The target is Phage repressor protein C from Prevotellaceae, which contains Cro/C1-type HTH and peptidase S24 domains.

Target sequence: MNTNKMNSCNIRKINDGISQRFVQTAEELRLTGAQLFRDGVVANEQVLSKIKHGWQKPSEKSINLFCKKYDVSLGWMYSGEGKPYPNKNDQSEKCKNVGDVMLLYNTGFDSCLDNKGQLVATGNEVSILFPKAGDTDFWCINYDNSLMPVIMPGDTIALKKLDAWQEYIPGDYICVFVTDSYKILRKVSARQDDEQNISIIQMEDGEAVESKIPKNIIVEVYKVVGYYRKL

Starting minibinder: MSEKLVKAFMDALENAIDADVLDVETEGDRIKITDEELDKLMEIQLAVLEDFGLPTDDSDMLDYAMNMQIEALKRLKRIRRAAQ

Here is the predicted structure of the unmutated complex.
């Protein structure tokens, strides 16, 4: 990307969101260039004025120090998404991150989902950053061995609720099926021959075994959209 | 390289002051840089950096150059104060 090497005074304006938000927050917090310099955030007293007048952008170092010193969200500074001051209330649990913050339930889906397929508080939830999480509702630990070696016990799995599972689930999807009695991890068969059941696949002794689960006992279906495995 | 750069800034700033293009006030040992003077100082800074073949679009370089330009102004003010 070429830099701003223009000779006209008319071109010397703030033209990027990071610079705008840096200046905006400095003004909201009533911070002067001199104070930023005394606090070690910028290299000289003129940096804020140079940014305001479009002569330069804030450096990565200055951005990081600014956000750390004055409790400004780094993710918001870079992207404009979220809130600039997330730590003003004790009820804010979120980290200062870019990207999506999601909950990891440090337990299995048997424990973090109730018999109505709703998430329940376990007391062991943590917030994680997962860039490009996409359509993930939450993460939990897989303890099911039915799809070894593709999904292993101990894998951390990403789950997304499927709203239209009664109409159609694409073949080869890996899903957690929540029933009134149990929760199981299965692969959806590409061959469905019955509107009252879902044909599903598990691995037994290295062989794929097909079975059916009646739709009338299923409460919710969650798609596994990804996994993480520590070796 | 820092002494060569400071000297280049001193020469450019002295020429601008002598031509009444730049008027930098001082109060004690501090240099007052108004918004109008800031724009003029930045034009001088970019020209000097280009003459040295240094990048003019890198914030770390511009911060370093501003510190050298301020040092040059302080040296010029000390020299002119001593000549009074």
């Amino acid at each position: 990307m070429n830099t701003n090497k223009m000779n006209s005074c008319n071109i010397r304006k703030i033209n990027d969101g990071i610079s705008q938000r840096f200046v905006q927050t400095a003004e909201e917090l009533r911070l002067t260039g001199a104070q930023l310099f005394r606090d070690g955030v910028v290299a000289n007293e003129q940096v804020l004025s140079k940014i305001k007048h479009g002569w330069q952008k804030p450096s990565e170092k200055s951005i990081n120090l600014f956000c750390k010193k004055y409790d400004v969200s780094l993710g918001w500074m870079y992207s404009g998404e979220g809130k600039p001051y997330p730590n003003k209330n004790d009820q804010s649990e979120k980290c200062k991150n870019v990207g999506d913050v999601m909950l990891l339930y440090n337990t299995g889906f048997d424990s973090c989902l109730d018999n109505k397929g709703q998430l329940v508080a376990t007391g062991n939830e943590v917030s994680i950053l997962f860039p490009k999480a996409g359509d993930t509702d939450f993460w939990c630990i897989n303890y099911d061995n039915s799809l070894m070696p593709v999904i292993m016990p101990g894998d951390t799995i990403a789950l997304k609720k499927l709203d239209a599972w009664q109409e159609y689930i694409p073949g080869d999807y890996i899903c957690v099926f929540v029933t009134d009695s149990y929760k199981i991890l299965r692969k959806v068969s590409a061959r469905q021959d019955d509107e009252q059941n879902i044909s599903i696949i598990q691995m037994e002794d290295g062989e794929a075994v097909e079975s059916k689960i009646p739709k009338n006992i299923i409460v919710e279906v969650y798609k596994v959209v990804g996994y993480y495995r520590k070796l | 390289m820092s002494e060569k750069l400071v000297k280049a800034f001193m020469d450019a700033l002295e020429n601008a002051i002598d031509a009444d293009v730049l008027d930098v006030e001082t109060e004690g040992d501090r240099i007052k840089i108004t918004d109008e003077e800031l724009d003029k100082l930045m034009e001088i800074q970019l020209a000097v950096l280009e003459d040295f073949g240094l990048p003019t679009d890198d914030s770390d370089m511009l911060d370093y150059a501003m510190n050298m330009q301020i040092e040059a102004l302080k040296r010029l003010k000390r020299i002119r104060r001593a000549a009074q």

Every structure here is a computer model, and every binding outcome is a prediction from those models rather than a measurement.

## Variant 1: D63N+M66Y

Both mutations fell in the binder's third helix. Asp63 formed a salt bridge with the target's Lys50, hydrogen-bonded to Asn44 and Gln56, and touched Ala43. Met66 lay against the target's Asn44, Gln46 and Lys50.

Predicted affinity decreased relative to the starting design, which remained the incumbent. The variant had no reliable binding pose. Losing the charge opposite Lys50 or fitting in a rigid tyrosine could have been responsible.

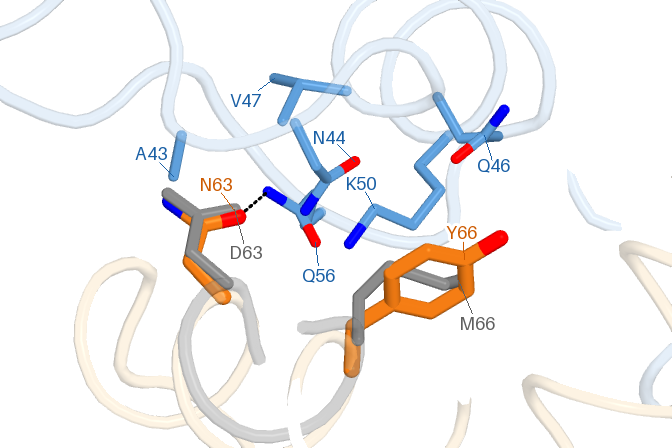
D63N+M66Y near target Ala43, Asn44, Gln46, Lys50 and Gln56, with old side chains gray, new ones orange and target residues blue. Here and below, any dashes link polar atoms that lie close in one sampled model; the discussion ignores those that don't recur across predictions.

## Variant 2: N15D+E43I

Asn15, in the binder's first helix, had no consistent contact with the target. Glu43, in the second helix, just grazed the target's Trp55.

Computed binding went down sharply, and the pair was dropped. The model could not place the binder with confidence, and this variant alone could not show which mutation was at fault.

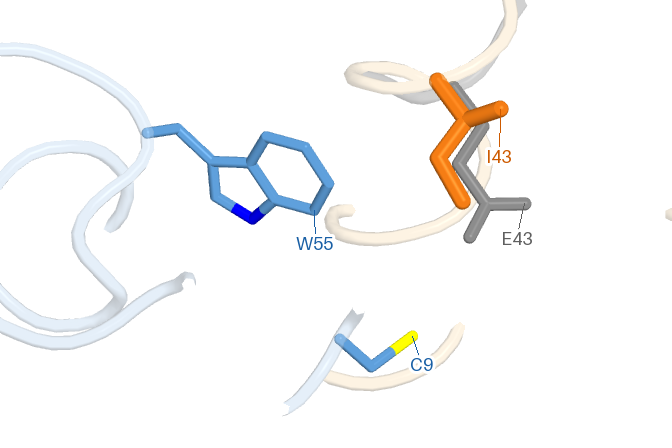
E43I laid onto the incumbent's pose, near target Cys9 and Trp55.

## Variant 3: N15D

This time the binder's Asn15 became aspartate on its own, adding a negative charge away from the interface.

Predicted affinity again decreased steeply, with no dependable pose. N15D was therefore enough to account for the previous loss, leaving E43I an open question. The contacts do not explain the damage.

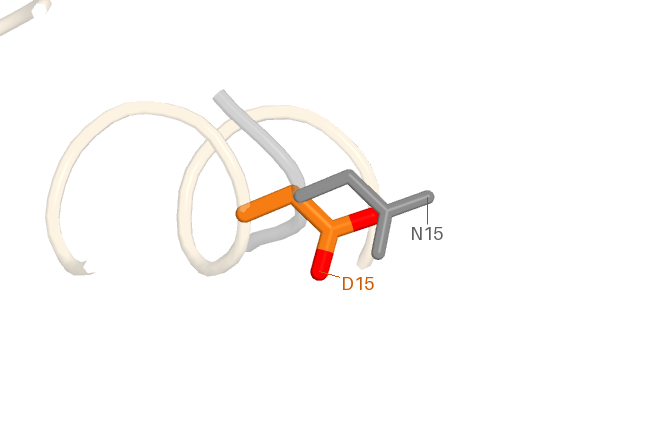
N15D, with no target residue close enough to draw.

## Variant 4: I33P

Ile33 sat in the loop leading into the binder's second helix, where it rested against the target's Gln46.

Computed binding went up, making this variant the incumbent. Pro33 itself only brushed Gln46, but the binder's Ile31 and Leu38 now pressed against that residue, while Met66 lost touch with it. Proline restricts the backbone, so it may have held the loop in a shape that presented its neighbors better.

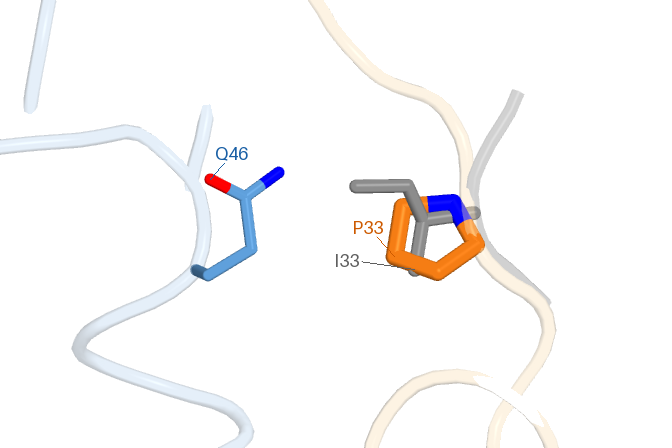
I33P beside target Gln46.

## Variant 5: L46F+D63S

In the incumbent, second-helix Leu46 nestled against the target's Met6 and Trp55. The binder's Asp63 touched the target's Ala43 and hydrogen-bonded to Gln56, though it no longer bridged to Lys50.

A large decrease in predicted affinity ruled the pair out, and no convincing pose emerged. Phenylalanine may have crowded Trp55, or serine may have been too short to reach Gln56.

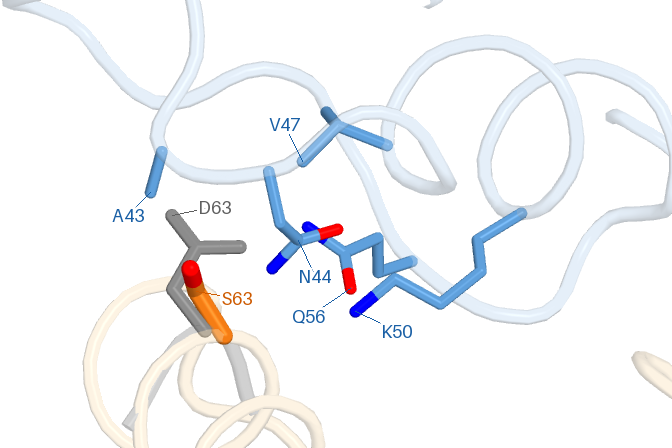
D63S laid onto the incumbent's pose, near target Ala43, Asn44, Lys50 and Gln56.

## Variant 6: E43I+L73I

E43I returned with a different partner, replacing the glutamate that skimmed the target's Trp55. Leu73, in the binder's third helix, made no lasting target contact.

Predicted affinity increased, and both mutations joined I33P in the incumbent. The pose shifted, with Ile43 settling against the target's Met1, Lys5 and Met6. The binder's Lys40 and Ile44 also reached Met6, and its Asp39 gained a hydrogen bond to the target's Asn10.

Isoleucine plausibly suits those greasy methionines better than a charged glutamate does. Ile73 stayed off the interface, but the gain cannot be assigned to either mutation alone.

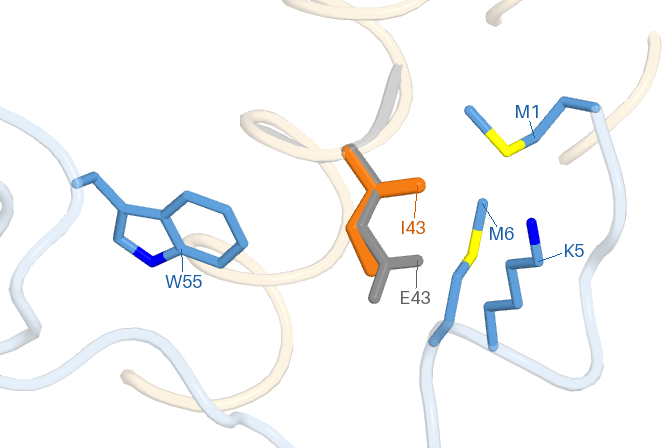
E43I with the old binder laid onto the new pose, near target Met1, Lys5, Met6 and Trp55.

## Variant 7: K32F+M66F

Lys32, in the binder's loop, had no stable contact with the target. Third-helix Met66 leaned on the target's Asn44 and Lys50.

Computed binding went up, and both phenylalanines were carried forward. Phe66 lay against the target's Gln46 and Lys50, and the binder's Pro33 now sat firmly on Gln46. The binder's Arg30 stopped packing against target Glu45, though their salt bridge survived, and its Leu62 lost a backbone hydrogen bond to Lys50.

A flat ring may fit well against the carbon-rich stems of Gln46 and Lys50. Phe32 gained no contact, although an indirect contribution remains possible. The similar tyrosine in variant 1 came with D63N, so that loss did not rule out an aromatic at position 66.

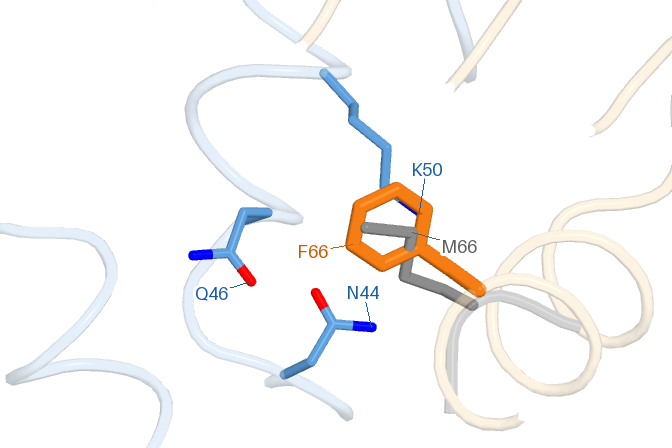
M66F among target Asn44, Gln46 and Lys50.

## Variant 8: L38M+I79A

Leu38, in the binder's second helix, fitted against the target's Gln46, Ser49 and Lys50. Ile79 sat late in the third helix, clear of the target.

Predicted affinity decreased heavily and the pose became uncertain, so neither mutation was kept. Flexible methionine may have filled this spot less snugly than branched leucine, though an effect of alanine on the binder's fold cannot be excluded.

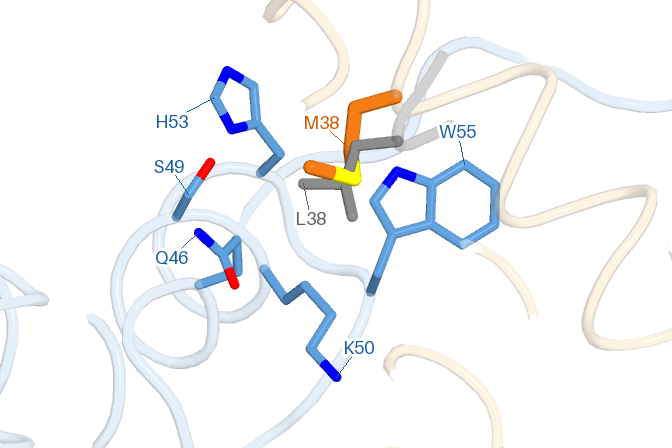
L38M near target Gln46, Ser49, Lys50, His53 and Trp55.

## Variant 9: K40M+A47S

Both positions were in the binder's second helix. Lys40 rested on the target's Met6, and Ala47 lightly touched its Met1.

Computed binding went down a long way, and the incumbent stood. Met40 still met the target's Met6, while Ser47 grazed Lys5. The binder's Asp63 regained its salt bridge to target Lys50, but Asp39 lost both its hydrogen bond and its packing with target Asn10. That lost anchor may have mattered more than the recovered charge pair.

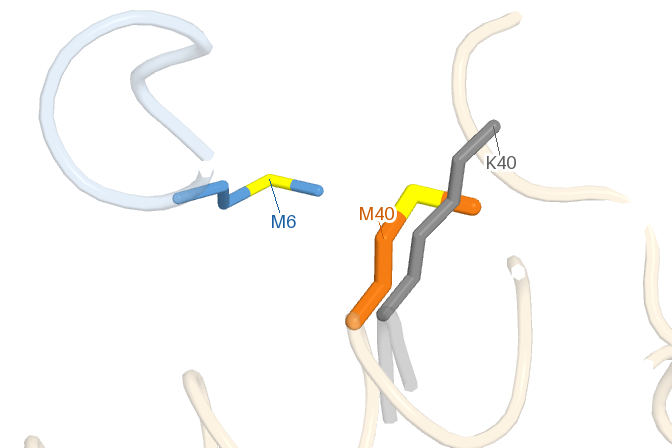
K40M beside target Met6.

## Variant 10: D63Q

The binder's Asp63, touching target Ala43 and hydrogen-bonded to Gln56, became a longer, neutral glutamine.

This single mutation caused a large decrease in predicted affinity and left no trustworthy pose. Glutamine can also form hydrogen bonds, so polarity alone appears insufficient. The site probably favors aspartate's short reach, its negative charge near the target's Lys50, or both.

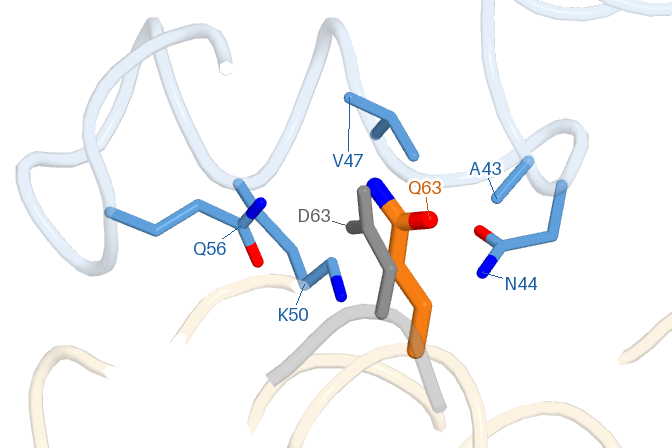
D63Q laid onto the incumbent's pose, near target Ala43, Asn44, Lys50 and Gln56.

## Variant 11: L41F+I70G

Leu41, in the binder's second helix, did not regularly touch the target. Ile70, in the third, lay against the target's Asn44.

Down went computed binding, by a wide margin, and the model found no firm placement. Glycine removes the side chain that met Asn44 and tends to loosen helices. The bulkier Phe41 might also have disturbed the binder's own packing.

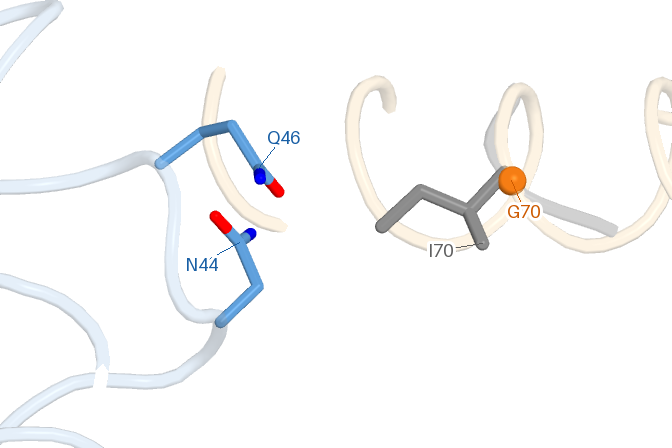
I70G laid onto the incumbent's pose, near target Asn44 and Gln46.

## Variant 12: D63P+I70V

Two third-helix residues changed: Asp63, which met the target's Ala43 and Gln56, and Ile70, which met its Asn44.

Predicted affinity decreased greatly, without a credible pose. Proline cannot make aspartate's hydrogen bond and, unlike in the loop at position 33, would likely strain a helix here. Any effect of the smaller valine could not be separated out.

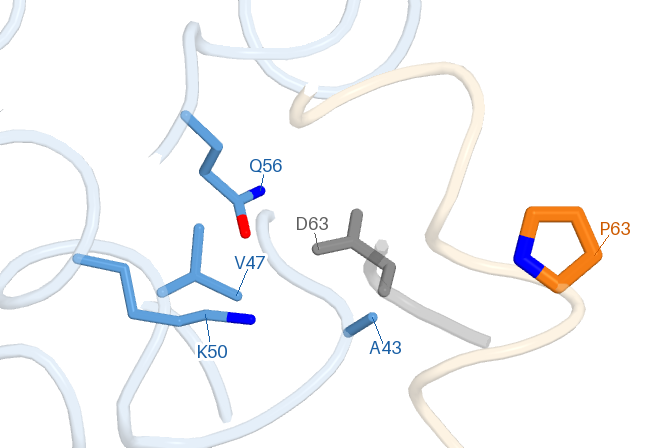
D63P laid onto the incumbent's pose, near target Ala43, Val47, Lys50 and Gln56.

## Variant 13: I79E

The binder's Ile79, which had no regular target partner, became a charged glutamate.

Computed binding held about level, and the incumbent was retained. Glu79 stayed off the target, while the salt bridge between binder Asp63 and target Lys50 reappeared without evident benefit. This tolerance hints that L38M was the more damaging half of variant 8, although alanine and glutamate need not behave alike.

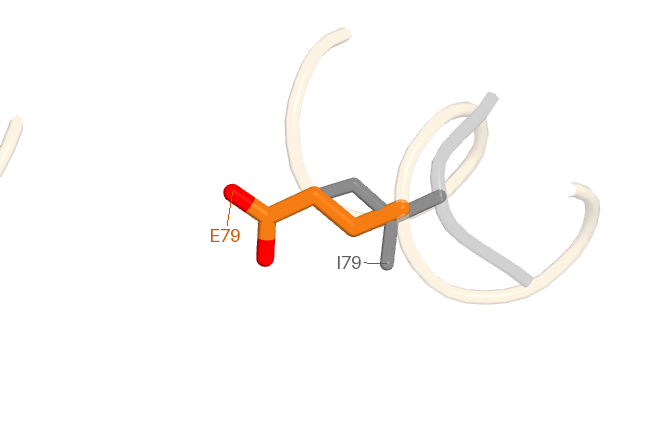
I79E, with no target residue close enough to draw.

## Variant 14: R30E+S59E

The binder's loop residue Arg30 formed a salt bridge with the target's Glu45. Its third-helix Ser59 hydrogen-bonded to the backbone of target Lys57 and touched the target's own Ser59.

The pair was discarded after a steep decrease in predicted affinity, with the pose unresolved. Reversing the charge at position 30 would be expected to repel Glu45, and glutamate at 59 may be too long for serine's close approach to the backbone.

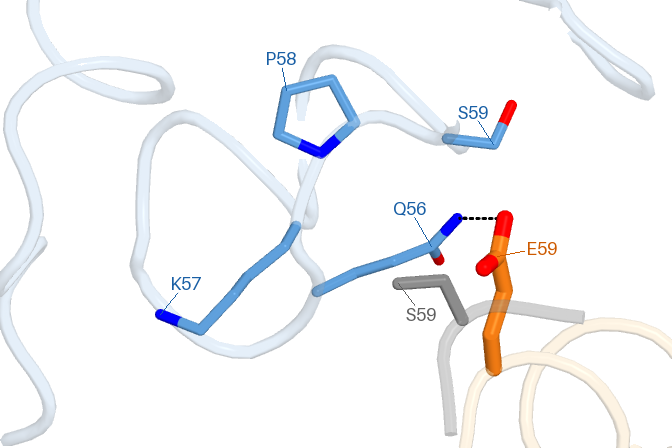
S59E near target Gln56, Lys57, Pro58 and Ser59.

## Variant 15: D39Y+D63W

Two binder aspartates became aromatics. Asp39, in the second helix, packed against and hydrogen-bonded to the target's Asn10 and Trp55, while Asp63 engaged the target's Ala43 and Gln56.

Computed binding went far down, and no well-defined complex was predicted. Large rings probably could not reproduce the compact hydrogen bonds at these sites, though either mutation might have sufficed.

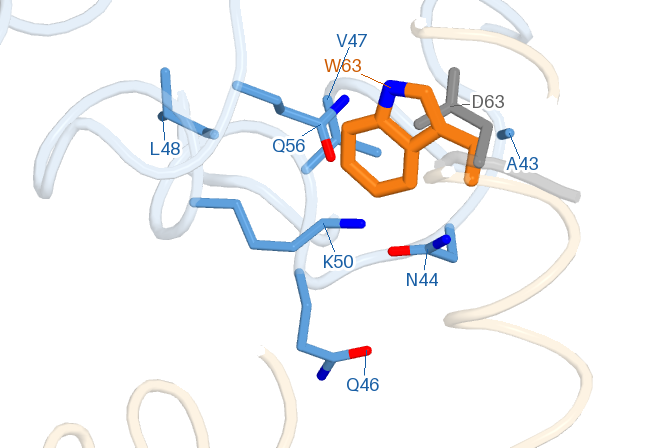
D63W laid onto the incumbent's pose, near target Ala43, Asn44, Val47, Lys50 and Gln56.

## Variant 16: S59N+N67M

In the binder's third helix, Ser59 hydrogen-bonded to the target's Lys57 backbone, and Asn67 to the target's Asn44.

Predicted affinity decreased drastically, leaving the binder's position in doubt. Methionine cannot stand in for asparagine's amide, and the larger Asn59 may have fitted poorly against the target's loop. Their separate costs are unknown.

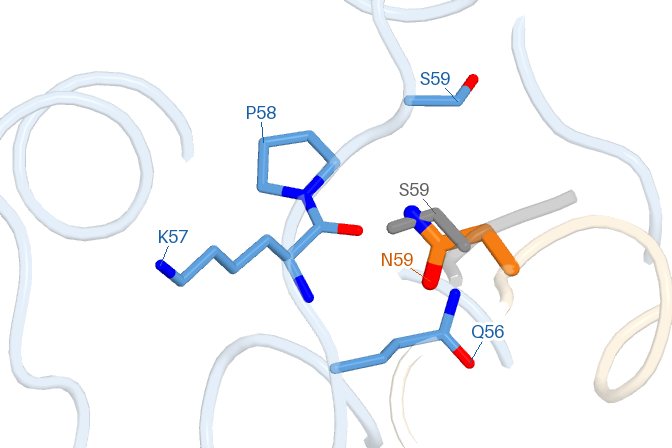
S59N laid onto the incumbent's pose, near target Gln56, Lys57, Pro58 and Ser59.

## Variant 17: D29N

Asp29, a binder loop residue with no persistent target contact, became its neutral counterpart.

Computed binding went down substantially, so the mutation was not kept. Asn29 remained off the target, but the binder's Ile43 traded target Met6 for Trp55, and Asp39 let go of target Asn10. Binder Asp63 bridged to target Lys50 again. As in variant 9, losing Asn10 accompanied a large drop, though how this loop mutation caused it is unclear.

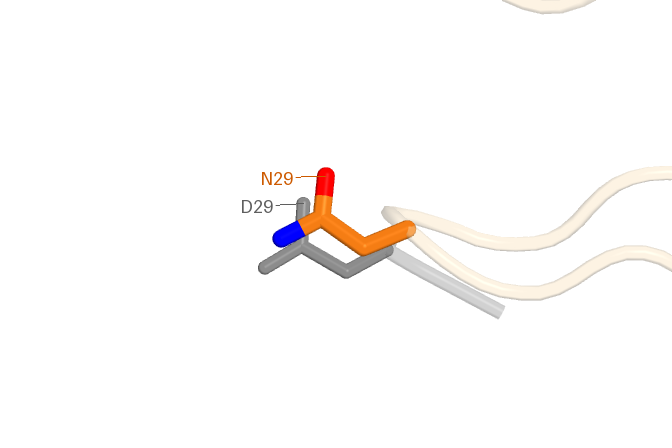
D29N, with no target residue close enough to draw.

## Variant 18: D35S+D63M

Asp35, early in the binder's second helix, rested against the target's His53. The binder's Asp63 contacted the target's Ala43 and Gln56.

Predicted affinity decreased sharply, and no reliable pose was found. Methionine offers neither aspartate's charge nor its hydrogen bonding, consistent with the other losses at position 63. Serine may also have weakened the His53 contact.

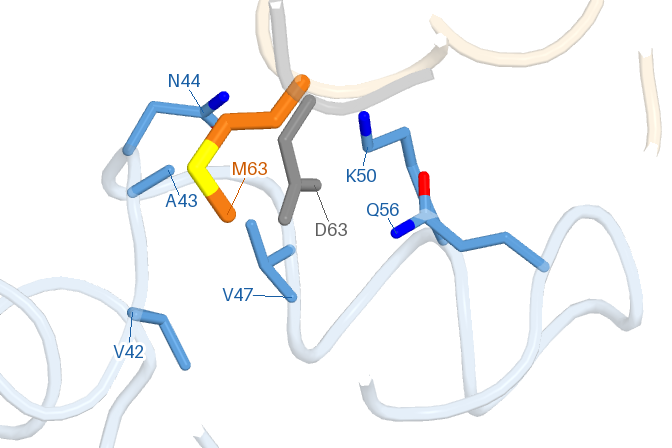
D63M laid onto the incumbent's pose, near target Ala43, Asn44, Lys50 and Gln56.

## The best design and what the target favors

The best design was variant 7, carrying K32F+I33P+E43I+M66F+L73I. Its computed binding was far above that of the start, and its interface was modeled with confidence.

Final sequence: MSEKLVKAFMDALENAIDADVLDVETEGDRIFPTDEELDKLMIIQLAVLEDFGLPTDDSDMLDYAFNMQIEAIKRLKRIRRAAQ

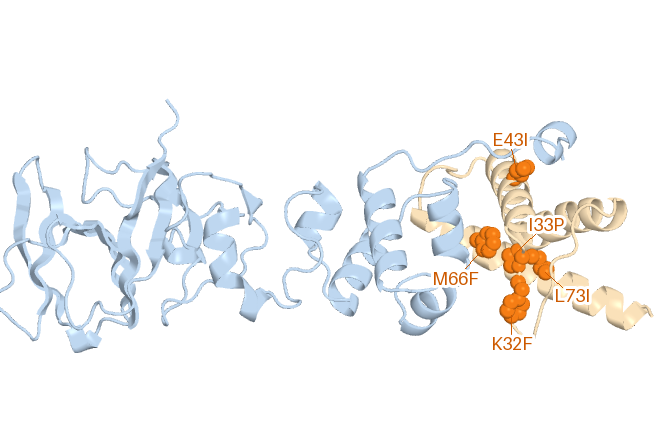
The final complex, with the target pale blue, the binder pale orange and the mutated side chains as orange spheres.

The predictions favor nonpolar packing in two areas. Around the target's Gln46 and Lys50, they favor the binder's Ile31, Pro33, Leu38 and Phe66. Across the target's N-terminal methionines and Trp55, they favor the binder's Met42, Ile43, Ile44 and Leu46. Of the mutations kept, only I33P was tested alone.

The modeled interface also calls for well-matched polar side chains on the binder: Arg30 for target Glu45, Asp39 for Asn10 and Trp55, a small Ser59 for the Lys57 backbone, Asp63 for Gln56, and Asn67 for Asn44. Every variant that replaced Asp63 lowered predicted affinity, yet restoring its salt bridge to Lys50 never came with a gain.

The predictions argue against enlarging or neutralizing these polar anchors, losing the Asn10 contact, or putting glycine or proline within the third helix. They also favor keeping the binder's Asn15 and Asp29, where even conservative mutations were costly despite no steady contact with the target.